Student: The bacterial cell shape protein CcmA presents a strand edge where greasy side chains sit among charged ones. How does a minibinder satisfy both, along with the backbone's hydrogen-bonding groups?

The target sequence is: MFQRTDTTTPTRSNHGGETIIAQGVKVEGDFTSDGNVVIEGEVTGNVQTSQHLHVGTSAKIRADVVAQDAVIAGEVRGNLSVTGKLDLLETSRVYGDISVHILSVAAGAQVNGKLTMSETDSSEQGNRREEKVRVEEKS

The starting binder is: GSYSKYSSIMKLKISQDDVDKNGKPLKMRAPLEIDKKTKKILKLEFWMSGDVEKNYDKFNAFIRSVLNIAKNAQ

The predicted pose of the binder on its target:
Amino acid sequence: MFQRTDTTTPTRSNHGGETIIAQGVKVEGDFTSDGNVVIEGEVTGNVQTSQHLHVGTSAKIRADVVAQDAVIAGEVRGNLSVTGKLDLLETSRVYGDISVHILSVAAGAQVNGKLTMSETDSSEQGNRREEKVRVEEKS
Amino acid sequence: GSYSKYSSIMKLKISQDDVDKNGKPLKMRAPLEIDKKTKKILKLEFWMSGDVEKNYDKFNAFIRSVLNIAKNAQ
């Protein structure tokens, strides 16, 4: 009998499970998950997932949020840290700072805070005063 | 925030406010604690204001929501 369970994983294999915080449900605390998270209710504290976050139109989040990818259609009060793509839908309202690699913003979305997008920087040691170093010696 | 974000225990207060058929408040609460290292549920309680038998469908829906959260908080 084989102990190994090696079935071909579907294209959405990073879907480890799905948390659903339904409309009308409130969660207080520091929530962490390895799976996809769908929030239609209220959350206060912190929300962290290693996968996808969906914040529905009725959702109200008063938390710092960490996700790989996110789609926001509701209200977030707190800082958003998204390592991949953040999609702000037309009904979204974000109050706080956003850190993201790829951003899509629909007309009507509101953001009140600082936006920082990922930049590719060379590791530079000893250069502490220059804004940008543009010395190109290659050809 | 928390006094320590490195706590080994995830503590969640899950709640839902609803109304019964007569318009009276129906409050549901579930304190949930999970050991982050072992993924074991250390505390999970369900309570509701009002008559459980008369509001079984709403209480059962709340329980299912909480169990989904607890399962996937790991």

Tutor: The starting design pairs its first strand with that edge and lays its first helix alongside. All structures and binding outcomes here are computed, with no measurement behind them. Each variant is compared with the current lead, and residues are the binder's unless marked as the target's.

Student: Strand residue Ile14 touches target Val27, and loop residue Lys39 grazes target Asp34. Helix residue Asn72 lies against target residues 17 to 19 and hydrogen-bonds to target Glu18 and Ser33. How does I14V/K39Q/N72Q alter recognition?

Tutor: Predicted recognition worsens. Val14 keeps its contact, Gln39 has none that lasts, and Gln72 moves toward target Ile20, Ser33 and Asn36. Asn68 also loses its bond to target Glu18, so weaker anchoring of that loop may contribute.

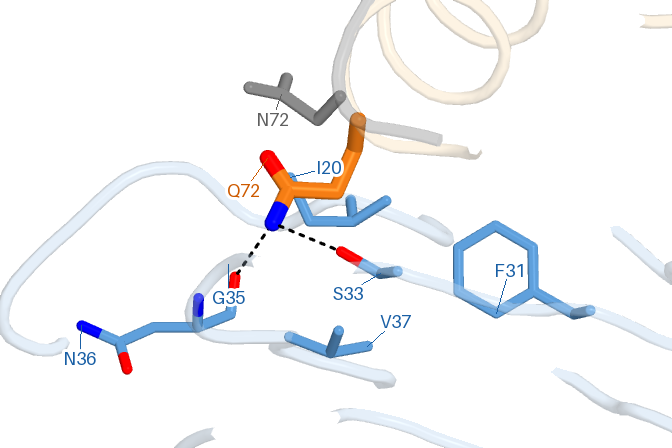
N72Q near target Ile20, Ser33 and Asn36, with the old side chain gray, the new one orange and target residues blue. Here and below, any dashes link polar atoms that lie close in one sampled model; only those that persist from model to model count as bonds in the text.

Student: Met10, on the strand, rests on target Phe31 and Thr32, Ile14 on target Val27, and helix residue Ile69 on target Ile21 and Phe31. Would M10R/I14Q/I69W tighten or loosen the grip?

Tutor: Loosen it greatly, by prediction, leaving no reliable pose. Three hydrophobic contacts receive charge, polarity or bulk together, and any could be responsible.

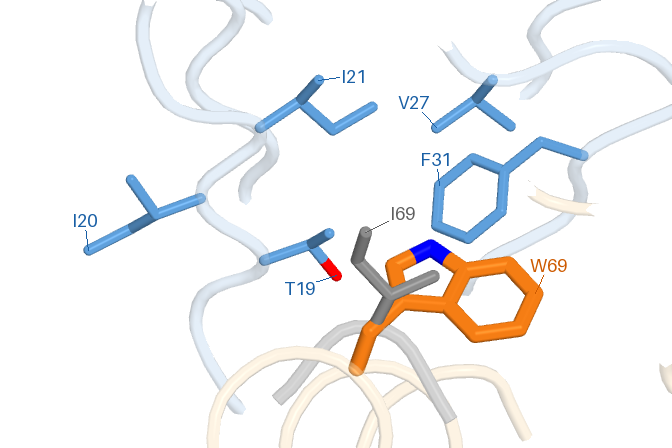
I69W overlaid on the lead's pose, near target Ile21, Val27 and Phe31.

Student: Ser2 has no lasting contact, Ser15 pairs backbones with target Lys26, and terminal Gln74 brushes target Thr32 and Asp34. Is S2Y/S15Q/Q74Y bad news?

Tutor: Yes, predicted binding suffers. Tyr2 stays unengaged, Gln15 keeps the pairing, and Tyr74 packs and pairs with target Thr32. These contacts don't explain the decline.

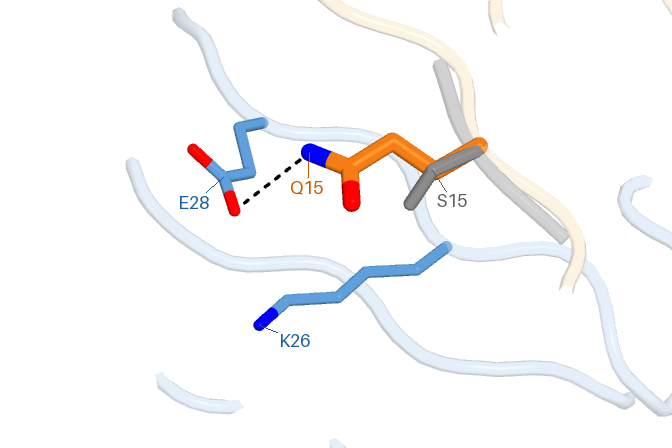
S15Q beside target Lys26 and Glu28.

Student: Helix residue Asn68 touches target Thr19 and bonds to the backbone of target Glu18 and Ile20. With Ser15's pairing also in play, is binding preserved in S15Y/N68H?

Tutor: No, it's predicted to fall. Both keep their bonds and add packing, and Asp17 gains a salt bridge to target Lys26. However, Ile69 leaves target Phe31 and Asn72 loses its bond to target Ser33, which may outweigh the gains.

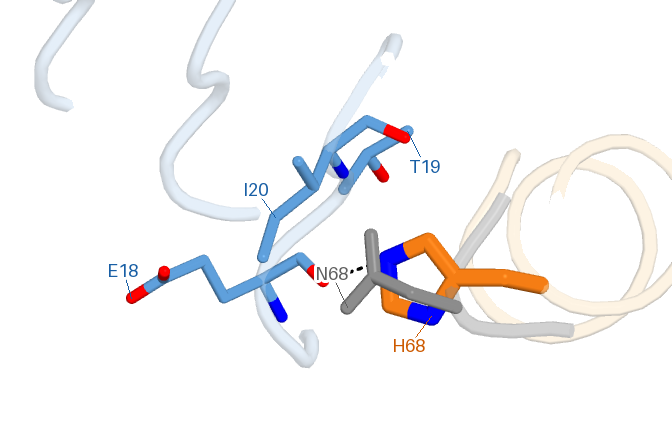
N68H beside target Glu18, Thr19 and Ile20.

Student: Lys13 pairs backbones with target Glu28, Met10 covers target Phe31 and Thr32, and Ser2 is free. Does S2N/M10K/K13Y impair binding?

Tutor: Yes, severely in the model. Tyr13 keeps the pairing and leans on target Glu28, but Lys10 only skims target Asp30 and Thr32. Losing methionine's cover of the aromatic ring may matter, as may removing a positive charge beside a glutamate.

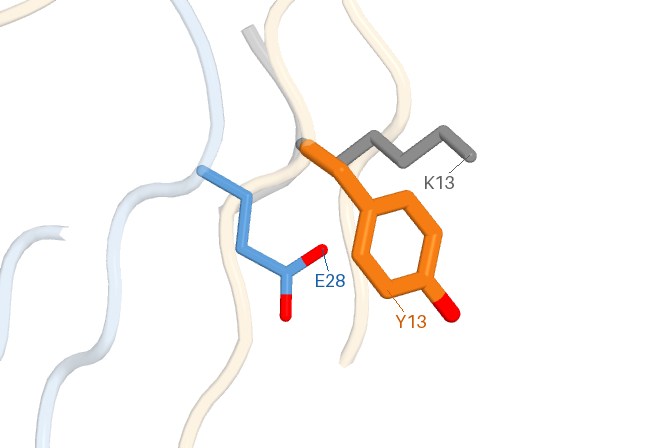
K13Y beside target Glu28.

Student: How does K13R/W47E alter recognition? Lys13 has that backbone pairing, while Trp47, on the third strand, makes no lasting target contact.

Tutor: Predicted recognition improves, and this becomes the current lead. Arg13 keeps the pairing, Glu47 stays off the target, and Gln74 now packs against target Asp34. Arginine plausibly suits its acidic neighbour, but neither substitution is tested alone.

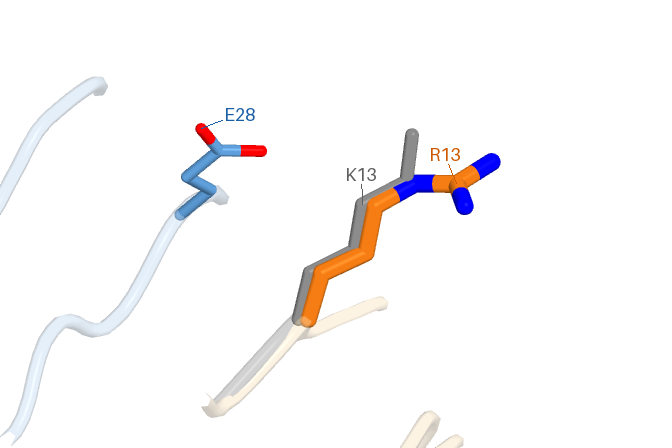
K13R beside target Glu28, with the old binder overlaid on the new pose.

Student: Met10 still meets target Phe31 and Thr32, and Ile14 target Val27. Would M10E/I14M tighten or loosen the grip?

Tutor: It's expected to loosen drastically, with no dependable pose. Glutamate would put negative charge near target Phe31 and Asp30, while methionine gives up isoleucine's strand-favoring branch.

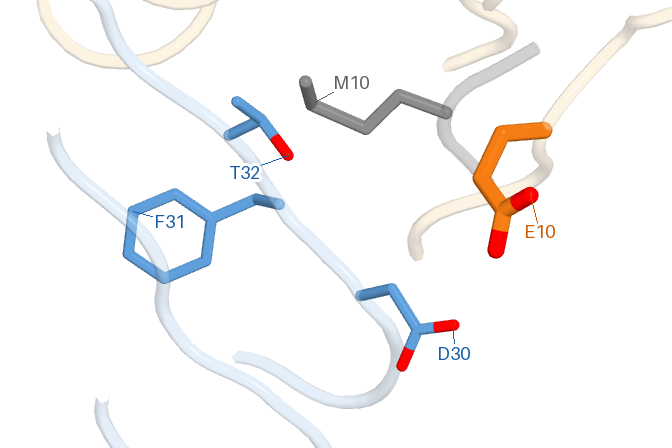
M10E near target Asp30, Phe31 and Thr32.

Student: Strand residue Leu12 touches target Val27, Gly29 and Phe31. Asn68 and Asn72 bond to the target's loop around Glu18, and Asn72 also to target Ser33. Is L12V/N68V/N72S bad news?

Tutor: No, good news: predicted binding rises, and all three carry into the current lead. The pose shifts. Val68, Ile69 and Ser72 gather on target Ile20, and Ser72 bonds to target Ser33 through both backbone and side chain. Val12 adds target Asp30, which Lys11 now pairs with, though Gln74 loses contacts. Smaller side chains may allow a closer fit, but the credit is shared.

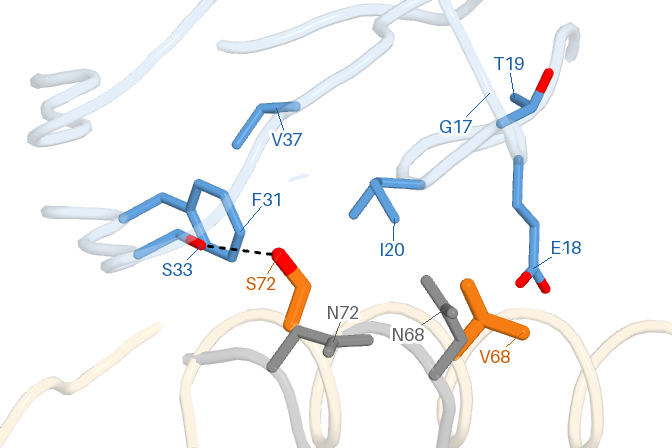
N72S and N68V near target Thr19, Ile20 and Ser33.

Student: With Val68 and Ser72 on target Ile20, and Ser72 bonded to target Ser33, is binding preserved in V68E/S72N?

Tutor: No, predicted binding drops sharply. Glu68 finds no stable partner, Asn72 returns to target Glu18 and Thr19, and Ile69 trades target Ile20 for Thr19. The likely cost is dismantling the cluster around that isoleucine.

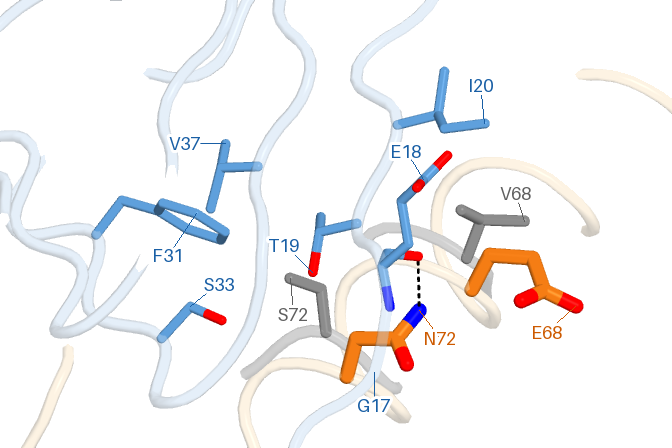
S72N and V68E near target Glu18, Thr19, Ile20 and Ser33.

Student: Lys11 pairs with target Asp30, and Gln16, further along the strand, touches target Gly24. Does K11R/Q16K impair binding?

Tutor: Yes, heavily by prediction, and no trustworthy pose emerges. Lys16 might be repelled by target Lys26, but the earlier contacts offer no clear explanation.

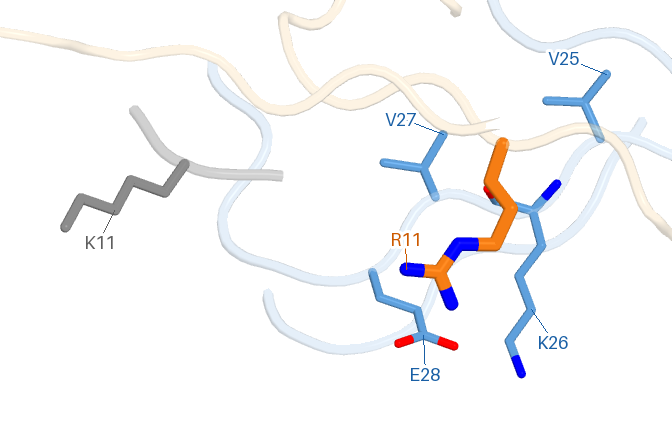
K11R overlaid on the lead's pose, with target residues Val25 to Glu28.

Student: Gln16 touches target Gly24, Asp17 grazes it, and Lys39 now forms a salt bridge with target Asp34. How does Q16F/D17H/K39R alter recognition?

Tutor: Modelled recognition worsens. Phe16 adds target Val25 and Arg39 keeps the bridge, while His17 drifts out of contact. Losing aspartate's charge might matter, though the cause is unclear.

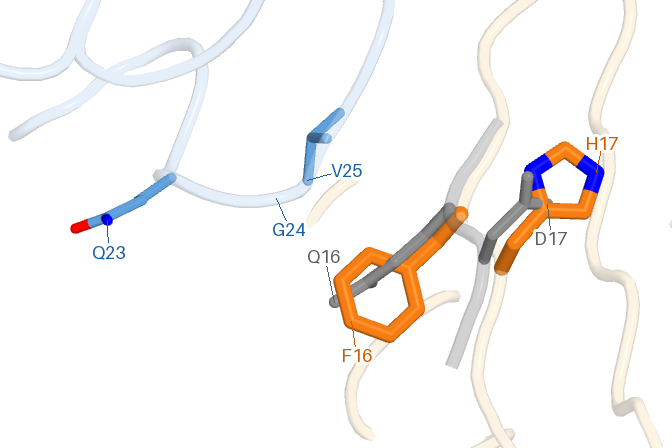
Q16F and D17H near target Gln23, Gly24 and Val25.

Student: Lys11 pairs with target Asp30, and Ser72 sits against target Ile20 and Ser33. Would K11R/S72H tighten or loosen the grip?

Tutor: Loosen it greatly, the model suggests, with no settled pose. Histidine may crowd serine's spot. Yet both variants carrying K11R lose their pose, so that mild-looking substitution is suspect too.

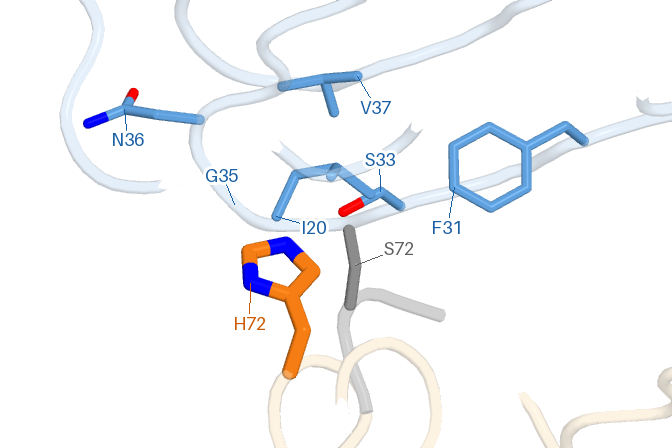
S72H overlaid on the lead's pose, near target Ile20, Phe31 and Ser33.

Student: Val12 touches target Val27, Gly29, Asp30 and Phe31. In this lead, Arg13 both pairs and forms a salt bridge with target Glu28. Is V12W/R13Q bad news?

Tutor: Yes, predicted binding suffers badly, and the pose is uncertain. Tryptophan probably overfills valine's space, and neutral glutamine cannot make the salt bridge.

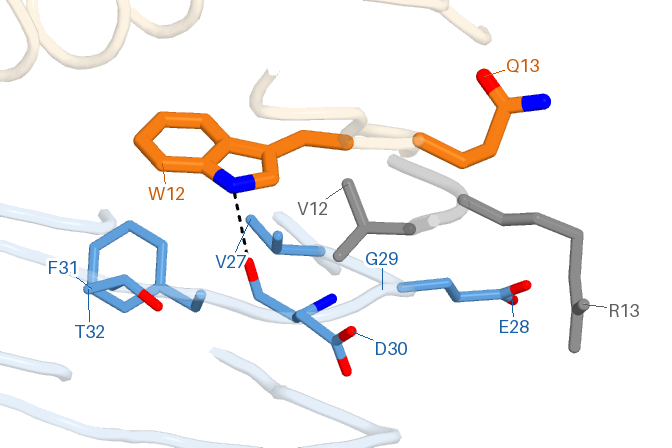
V12W and R13Q along target residues Val27 to Thr32.

Student: Lys39 bridges to target Asp34. On the helix, Ser65 skims target Ile20, Ala22 and Val25, and Ala73 skims target Phe31, Thr32 and Ser33. Is binding preserved in K39R/S65F/A73F?

Tutor: No, it's predicted to fall steeply, without a credible pose. Arg39 keeps the bridge in another variant, so crowding by the phenylalanines seems likelier. Light contact need not mean spare room.

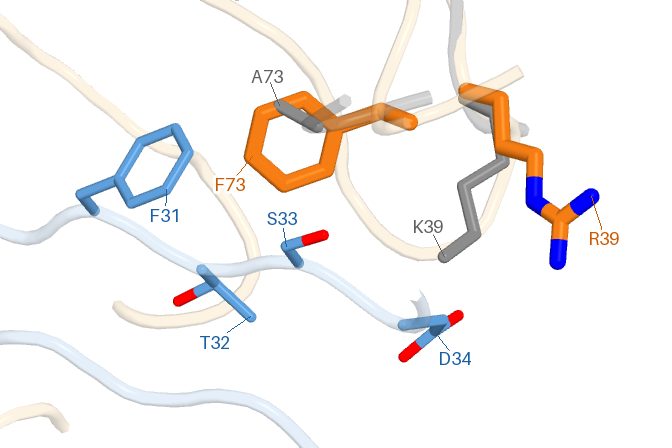
A73F and K39R overlaid on the lead's pose, near target residues Phe31 to Asp34.

Student: Val12 lies between target Val27 and Phe31, and Ser65 just reaches target Ile20, Ala22 and Val25. Does V12H/S65Q impair binding?

Tutor: Yes, the predicted loss is large, and the binder cannot be placed reliably. Both positions grow, and histidine brings polarity to a greasy patch, so poor fit is plausible.

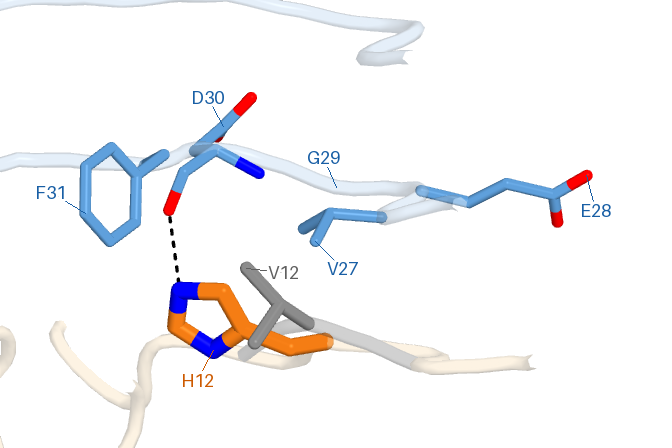
V12H near target Val27, Gly29 and Phe31.

Student: Met10 rests on target Phe31 and Thr32, and Val68 on target Ile20. How does M10R/V68L alter recognition?

Tutor: Computed recognition worsens. Leu68 keeps its contact, and Arg10 touches target Asp30 and bonds to target Thr32. But it leaves target Phe31, and Val12 loses target Val27, Gly29 and Phe31. The new polar bond apparently cannot repay that packing.

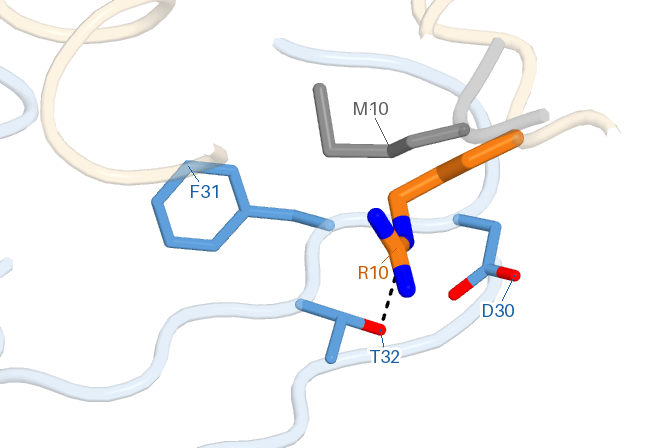
M10R near target Asp30, Phe31 and Thr32.

Student: Ile69 contacts target Ile20, Ile21 and Phe31, while Ser72 holds target Ile20 and Ser33. Would I69L/S72E tighten or loosen the grip?

Tutor: The predicted grip is far looser. The pose shifts, Leu69 only grazes its neighbours, and Glu72 abandons target Ser33 for the loop at target residues 18 to 20. Val68 and Gln16 lose their packing too. Altered shape or added charge may unseat the helix.

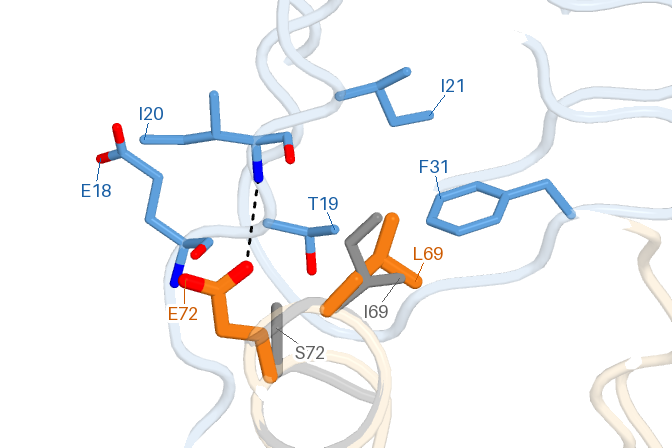
S72E and I69L near target Glu18, Ile20, Ile21 and Phe31, with the old binder overlaid on the new pose.

Student: Arg13 engages target Glu28, Ile14 target Val27, and Gln16 target Gly24. Is R13I/I14W/Q16H bad news?

Tutor: Yes, predicted binding suffers greatly, with no convincing pose. Removing the bridging charge and forcing a large ring into the strand interface could each contribute.

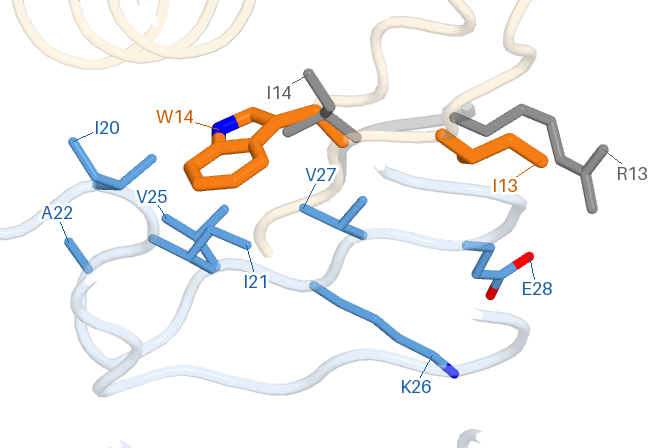
I14W and R13I overlaid on the lead's pose, near target Val25, Val27 and Glu28.

Student: Lys39 bridges to target Asp34, and Ile69 touches target Ile20, Ile21 and Phe31. Is binding preserved in K39I/I69T?

Tutor: No, it's much reduced in the prediction, and the pose is unresolved. Isoleucine cannot form the bridge, and smaller, polar threonine probably covers the hydrophobic patch poorly.

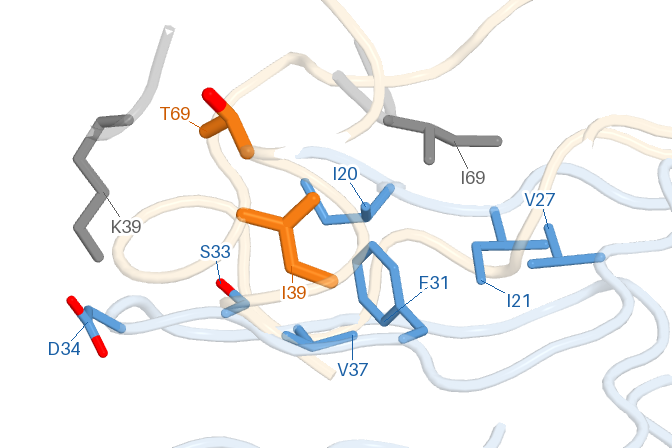
I69T and K39I overlaid on the lead's pose, near target Ile20, Ile21, Phe31 and Asp34.

Student: Which design is best overall?

Tutor: The one combining K13R/W47E with L12V/N68V/N72S. It is predicted to bind far better than the start, with a confidently modelled interface.

Its sequence is: GSYSKYSSIMKVRISQDDVDKNGKPLKMRAPLEIDKKTKKILKLEFEMSGDVEKNYDKFNAFIRSVLVIAKSAQ

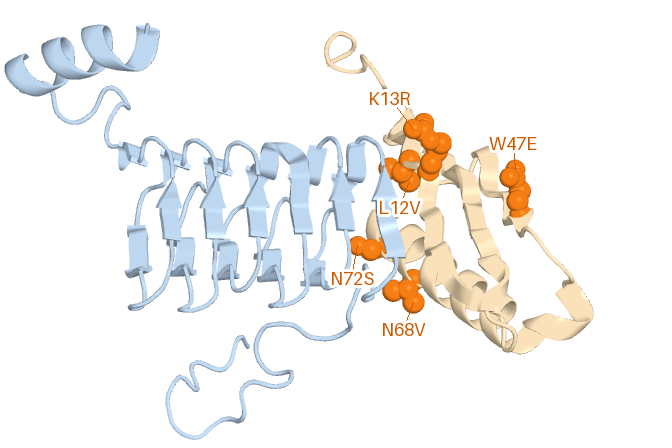
The final complex, with the target pale blue, the binder pale orange and side chains that differ from the start as orange spheres.

Student: What does this target want from a binder?

Tutor: The predictions favor a strand whose positions 11, 13 and 15 pair backbones with target Asp30, Glu28 and Lys26. Between and beside them, Met10, Val12 and Ile14 supply modestly sized hydrophobic cover for target Phe31 and Val27. On the helix, they favor Val68 and Ile69 around target Ile20, with a small hydrogen-bonding serine at 72 for target Ser33. Positive charges at 13 and 39 complement target Glu28 and Asp34.

Since substitutions come in groups, the cautions are inferences: avoid charge at 10, 68 and 72, rings at 12 and 14, bulk at 65 and 73, and reshaping Ile69, and be wary of arginine at 11. Added contacts tend not to help in these models when the packing on target Ile20 or Phe31 gives way.